Biochemist: What surface does this 67-residue minibinder cover on its target, a GH18 domain-containing protein from Pentapetalae? The target sequence is MLRGKKVYLTAAPQCPLPDAWIGDALTTGLFDYVWVQFYNNPPCQYNPSNAVSFEDAWKQWTSAIPADKIFLGLPAAPQAAGSGFVPASELTSTVLPTIKGSSKYGGVMLWSKYYDDLDHYSASIKSHV

The binder starts as MIIEEDVERISTYLYYIDEPSPYPNVLVVNIISDDKEEIEEAKKIVKKLGKKLGFKYIYLHIVLPPN

Folding the sequences together gives this model.
Amino acid sequence: MLRGKKVYLTAAPQCPLPDAWIGDALTTGLFDYVWVQFYNNPPCQYNPSNAVSFEDAWKQWTSAIPADKIFLGLPAAPQAAGSGFVPASELTSTVLPTIKGSSKYGGVMLWSKYYDDLDHYSASIKSHV
Amino acid sequence: MIIEEDVERISTYLYYIDEPSPYPNVLVVNIISDDKEEIEEAKKIVKKLGKKLGFKYIYLHIVLPPN
């Protein structure tokens, strides 16, 4: 997929749909990847006590947005966001298996390299992404 | 309109964003390519989109794919 194009465009909306700020841009079909921020937004982020809200939001993004791939955007450390951090073991054992089957699943996006450097979150999840 | 950019190289399956919380009217776009001419054309397209849709801020992240 990546090798078939010289350039890819991405945007990183917050997970409530429609996105209040860039929703009009997202519907243009210009973006190849959409890196959805599934954090700081309890109605659509992953919650271990009620995963249905996240699963519904993921389905909405993958069905409604004209992009090739949708990415699961997450905080790389608990301190990186006010809510929505998913421990690496829970991400790899529970969350990723529910979405990797989607044809539009593109991978994981992390907020941010600074926080990832603190706890090496990416190294813990890389083989399961 | 304010335009900022940076460049980084990543793995294929893990991407980073560095803007933690967009302000209103902020457009964050990543341009994934190692072709300098295509990157410049993509920047022009994104700048036109930002003007058309009324964004005040555009952050351009130039993302170099894995070697």

Structural biologist: A largely hydrophobic stretch of strands, with neighbouring loops and helices. A binder loop hydrogen-bonds to the backbone of target Leu110, a binder strand pairs with target Tyr8 and Thr10, and a binder helix lies against target Leu9, Leu30 and Phe31. All structures and binding effects here are model predictions, and experiments might disagree.

Biochemist: The first step puts phenylalanine in place of binder Tyr15, which rests on target Trp35 and Phe71, and methionine in place of Ile31, a strand residue against target Leu9. What happens?

Structural biologist: The pair is expected to reduce affinity, and the starting design remains our reference, the best so far. The variant has no reliable pose, so I cannot tell whether the missing hydroxyl or the more flexible methionine matters.

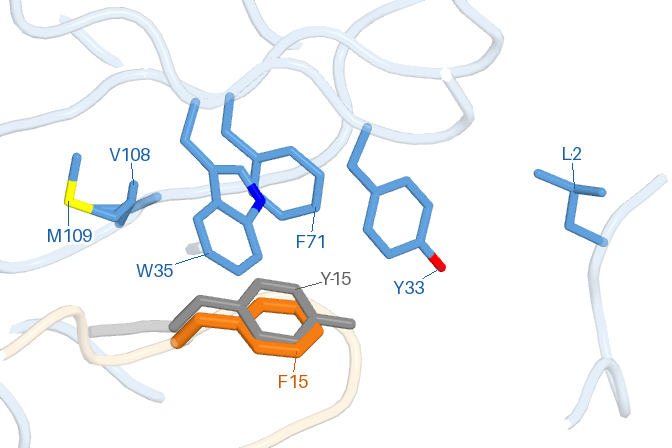
Phenylalanine in place of Tyr15 near target Trp35 and Phe71, with the old side chain gray, the new one orange and target residues blue. Throughout, dashed lines are the polar contacts of just the one model drawn; the text goes by what most predictions agree on, which may be fewer bonds.

Biochemist: How about leucine in place of Tyr15, with tyrosine in place of Ile17? That loop isoleucine touches target Ala12, Trp35, Gln37, Met109 and Trp111.

Structural biologist: These mutations are expected to reduce affinity, and the binder's placement becomes uncertain. Leucine may cover the target's aromatic rings less well, but the two effects cannot be separated.

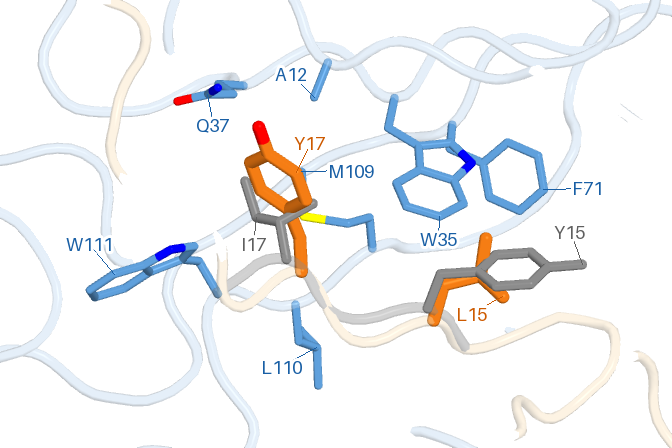
Leucine in place of Tyr15 and tyrosine in place of Ile17, with target Trp35, Phe71 and Trp111.

Biochemist: Next comes asparagine in place of Asp18, which grazes target Trp111, Ser112 and Lys113, and valine in place of Leu53, a helix residue on target Ala25.

Structural biologist: That combination is expected to reduce affinity. Without a dependable pose, I can only suggest that a charge near target Lys113 is missed, or that valine, shorter and less suited to helices, fits poorly.

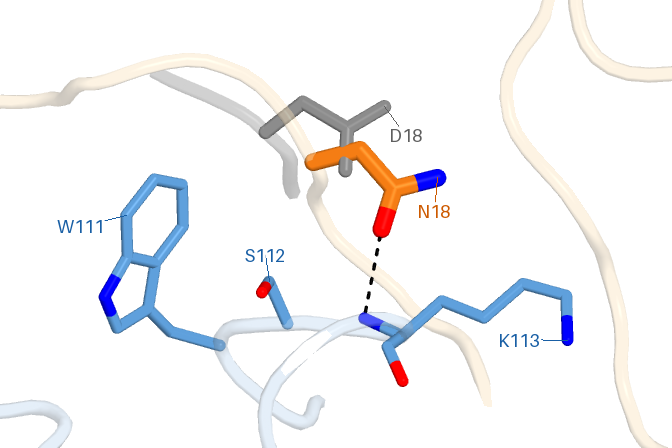
Asparagine in place of Asp18, beside target Trp111, Ser112 and Lys113.

Biochemist: And lysine in place of Ser33 alone? The serine hydrogen-bonds to the backbone of target Lys6 and touches target Val7.

Structural biologist: Lysine is expected to reduce affinity, and no clear binding arrangement emerges. A small hydroxyl side chain probably suits this close approach to the target's backbone better than a long one.

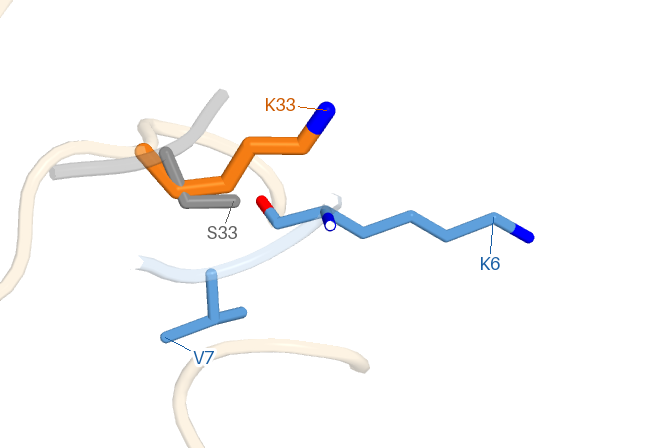
Lysine in place of Ser33, near target Lys6 and Val7.

Biochemist: Now take phenylalanine in place of Tyr16, glutamine in place of Glu19, tyrosine in place of Ile32 and methionine in place of Leu53. Tyr16 hydrogen-bonds to target Asp116 and lies against target Leu110, Ser112 and Lys113. Glu19 brushes target Trp111, Ile32 meets target Tyr8, Thr10 and Tyr33, and Leu53 touches target Ala25.

Structural biologist: Together they are expected to reduce affinity sharply, leaving the pose unresolved. Phenylalanine lacks the hydroxyl to bond with target Asp116, though any of these mutations could contribute.

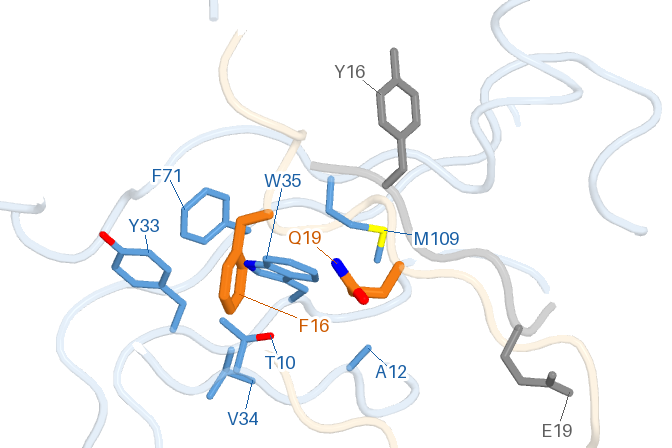
Phenylalanine in place of Tyr16 and glutamine in place of Glu19, overlaid on the reference pose, with target Tyr33, Trp35 and Phe71.

Biochemist: What about methionine in place of Ile32 and isoleucine in place of Ser33, where the binder runs along target Lys6, Val7 and Tyr8?

Structural biologist: This step is expected to reduce affinity greatly, with no trustworthy pose. It removes both a strand-favoring branched residue and the serine hydroxyl, which may loosen that end of the pairing.

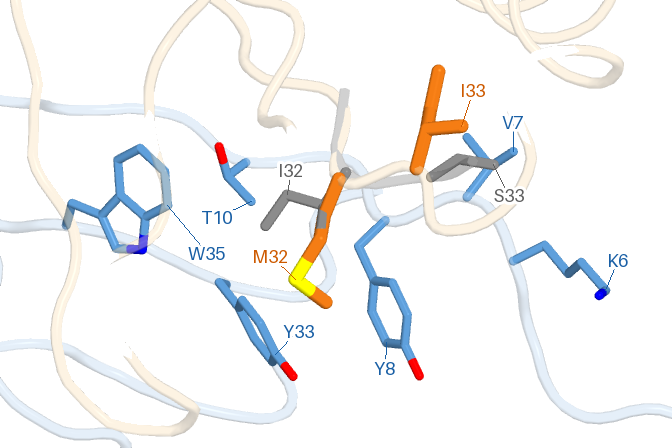
Methionine in place of Ile32 and isoleucine in place of Ser33, with target Lys6, Val7, Tyr8 and Tyr33.

Biochemist: Consider histidine in place of Tyr16, leucine in place of Ile17, phenylalanine in place of Asn25 and valine in place of Ser33. Asn25 only skims target Trp21; the others contact target Asp116, Trp35 and Lys6, respectively.

Structural biologist: The set is expected to reduce affinity by a wide margin. Its contacts are uncertain and no single cause stands out, although every replacement of Ser33 so far removes its hydroxyl and accompanies a predicted loss.

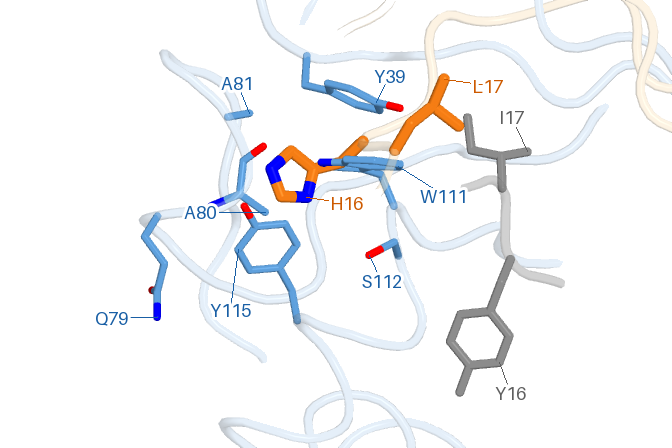
Histidine in place of Tyr16 and leucine in place of Ile17, overlaid on the reference pose, with target Tyr39, Trp111 and Tyr115.

Biochemist: Suppose we have aspartate in place of Ile31, against target Leu9, and tyrosine in place of Glu38, a helix residue against target Lys6 and Val7.

Structural biologist: They are expected to reduce affinity steeply, and the binder finds no convincing position. Burying a charge against leucine is a plausible cost, but the bulky tyrosine may also interfere.

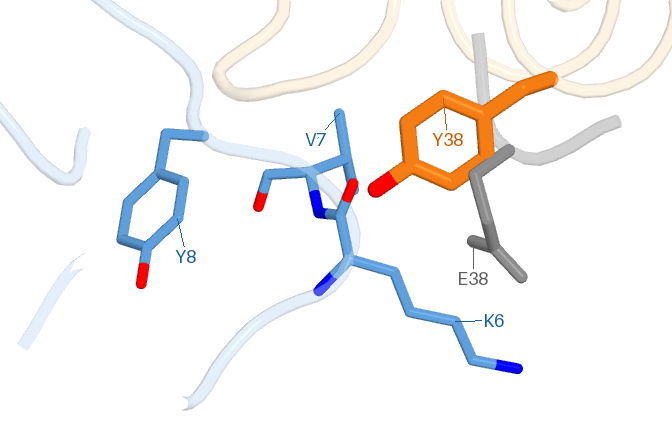
Tyrosine in place of Glu38, overlaid on the reference pose, with target Lys6, Val7 and Tyr8.

Biochemist: What does lysine in place of Ile17 do by itself, where isoleucine sits among target Trp35, Met109 and Trp111?

Structural biologist: It is expected to reduce affinity. The pose is unreliable, but I infer that this mostly nonpolar recess accommodates a charged tip poorly.

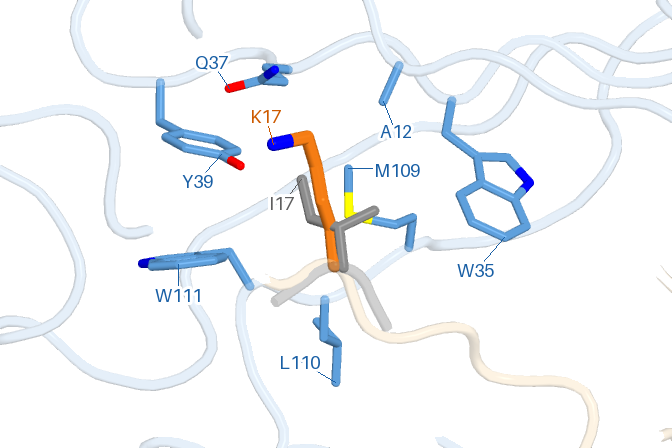
Lysine in place of Ile17, among target Trp35, Met109 and Trp111.

Biochemist: Then methionine in place of Tyr15, on target Trp35 and Phe71, and lysine in place of Leu53, on target Ala25?

Structural biologist: That pair is expected to reduce affinity substantially, with no credible pose. One loses a ring and the other charges a hydrophobic contact. Neither position is ever changed alone, so the cause stays open.

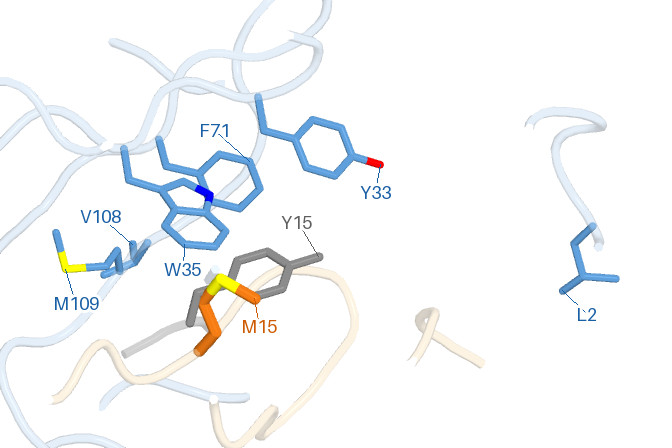
Methionine in place of Tyr15, near target Tyr33, Trp35 and Phe71.

Biochemist: How does lysine in place of Tyr23 fare? That loop tyrosine has no lasting contact with the target.

Structural biologist: It is expected to enhance affinity greatly, and this variant becomes the reference. Lys23 merely grazes target Trp21, so its own contacts do not explain the gain. Binder Ser21 now touches target Gln14 and hydrogen-bonds to target Gln37, binder Glu19 gains a backbone hydrogen bond with target Trp111, and binder Ile17 leaves target Ala12. The loop may be settling differently.

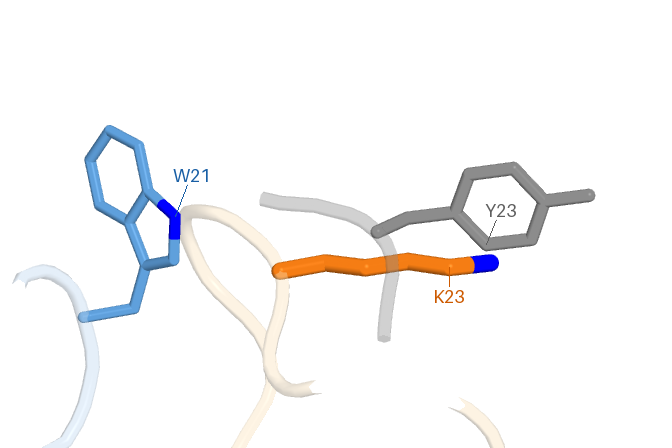
Lysine in place of Tyr23, near target Trp21.

Biochemist: On that reference, take tyrosine in place of Ile17, now against target Trp35, Met109 and Trp111, and alanine in place of Glu38, against target Lys6 and Val7.

Structural biologist: These are expected to enhance affinity, and both carry forward. Tyr17 keeps those contacts and the backbone bond to target Leu110 while reaching target Ala12, and Ala38 keeps its neighbours. Binder Asp18 also gains a hydrogen bond to the backbone of target Lys113. The ring may fill the recess better, but it is not tested alone, and its earlier showing alongside binder Leu15 suggests that context matters.

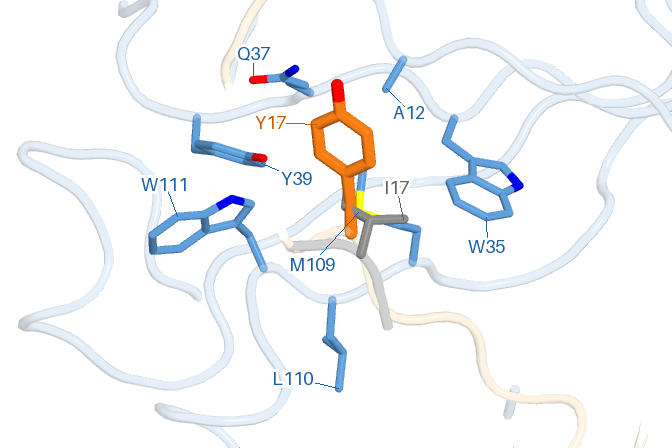
Tyrosine in place of Ile17, with target Ala12, Trp35, Met109 and Trp111.

Biochemist: And glutamate in place of Asp18, the residue bonded to the backbone of target Lys113?

Structural biologist: Affinity is expected to stay about the same, so the reference stands. Glu18 preserves the bond and adds contact with target Ser112. Apparently either acid can reach.

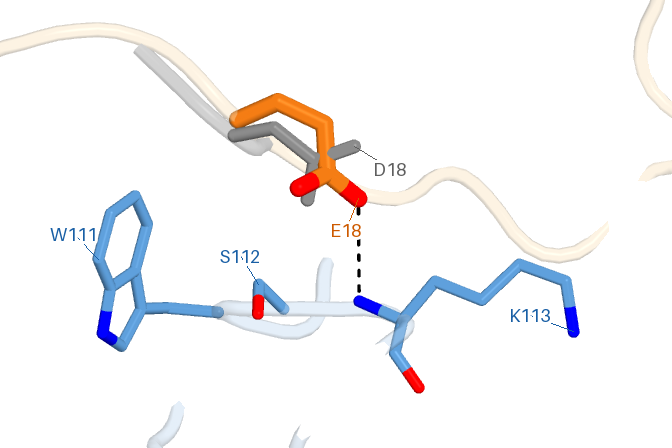
Glutamate in place of Asp18, beside target Ser112 and Lys113.

Biochemist: What of arginine in place of that same Asp18, with tyrosine in place of Asn30? The asparagine hydrogen-bonds to target Thr10 through both backbone and side chain, and touches target Trp35.

Structural biologist: This is expected to leave affinity essentially unchanged, and is not kept. Arg18 loses the bond to target Lys113, while Tyr30 retains only the backbone pairing and the Trp35 contact. Elsewhere, binder Leu14 gains target Ile125 and Val129, binder Pro22 gains target Gln14, and the binder helix loses some contact with target Leu30 and Phe31. Gains and losses may cancel.

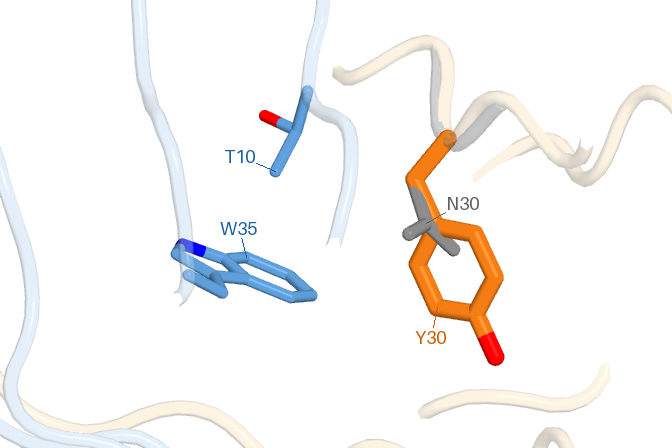
Tyrosine in place of Asn30, with target Thr10 and Trp35.

Biochemist: Another step has glutamate in place of Ser11, Asp18 and Ala38, plus phenylalanine in place of Glu19. Ser11 has no steady partner, Asp18 bonds to target Lys113, Ala38 touches target Lys6 and Val7, and Glu19 has its backbone bond with target Trp111.

Structural biologist: The combination is expected to enhance affinity and becomes the reference. Glu11 makes no steady contact, Glu18 keeps its bond and adds target Ser112, and the restored Glu38 has the same neighbours. Phe19 only brushes target Trp111, which binder Tyr17 no longer rests against. These contacts do not account for the improvement, and Glu18 alone makes little difference.

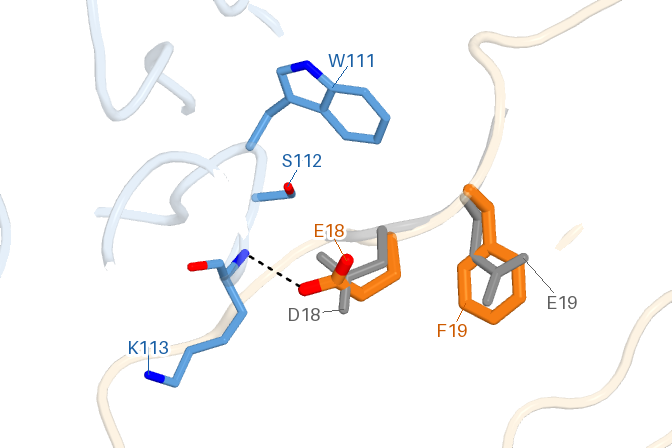
Glutamate in place of Asp18 and phenylalanine in place of Glu19, with target Trp111, Ser112 and Lys113.

Biochemist: And threonine in place of Ile31, still resting on target Leu9?

Structural biologist: Threonine is expected to reduce affinity markedly. It hydrogen-bonds to the backbone of target Tyr8 but gives up the Leu9 contact. Binder Glu8 gains a salt bridge to target Lys113, binder Tyr13 trades target Met1 and Leu2 for a backbone bond with target Val108, and binder Ser21 loses target Gln14. The new polar bonds seemingly cannot replace the hydrophobic fit. Given the methionine and aspartate variants too, isoleucine's shape may matter as well.

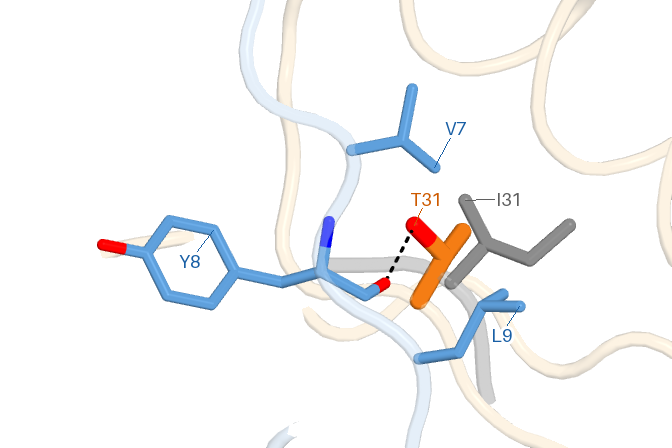
Threonine in place of Ile31, with target Val7, Tyr8 and Leu9.

Biochemist: Which design is best overall?

Structural biologist: The one with glutamate in place of Ser11 and Asp18, tyrosine in place of Ile17, phenylalanine in place of Glu19 and lysine in place of Tyr23. Its interface is confidently modelled, and its predicted affinity is far above the starting design's. Its sequence is MIIEEDVERIETYLYYYEFPSPKPNVLVVNIISDDKEEIEEAKKIVKKLGKKLGFKYIYLHIVLPPN

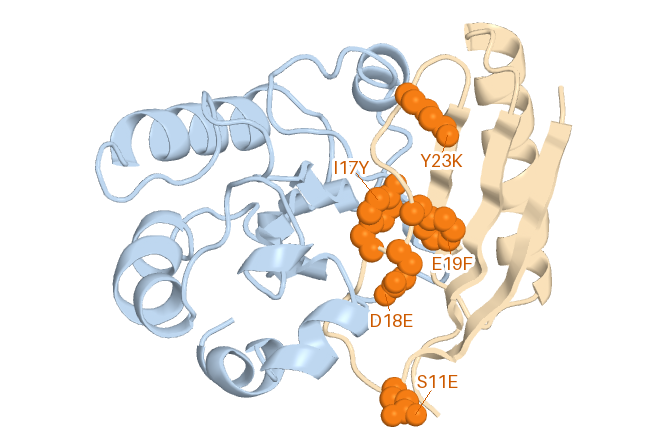
The whole final complex, with the target pale blue, the binder pale orange and side chains that differ from the start as orange spheres.

Biochemist: So what does this target want from a binder?

Structural biologist: The predictions favor a loop and a strand anchored by backbone hydrogen bonds, with a helix supplying hydrophobic cover. In the binder loop, they favor Tyr15 on target Trp35 and Phe71, Tyr16 bonded to target Asp116, and an uncharged, bulky residue at 17, though the support for these tyrosines comes from combined mutations. Lysine is preferred over tyrosine at 23, while position 18 tolerates some variety.

Along the binder strand, they favor Ile31 against target Leu9, probably Ile32 against target Tyr33, and then the small, hydrogen-bonding Ser33. In the binder helix, Ile45, Val46, Leu49 and Leu53 cover target Leu9, Ala25, Leu30 and Phe31. The predictions argue against lysine at 17, polar residues at 31, and larger side chains without a hydroxyl at 33.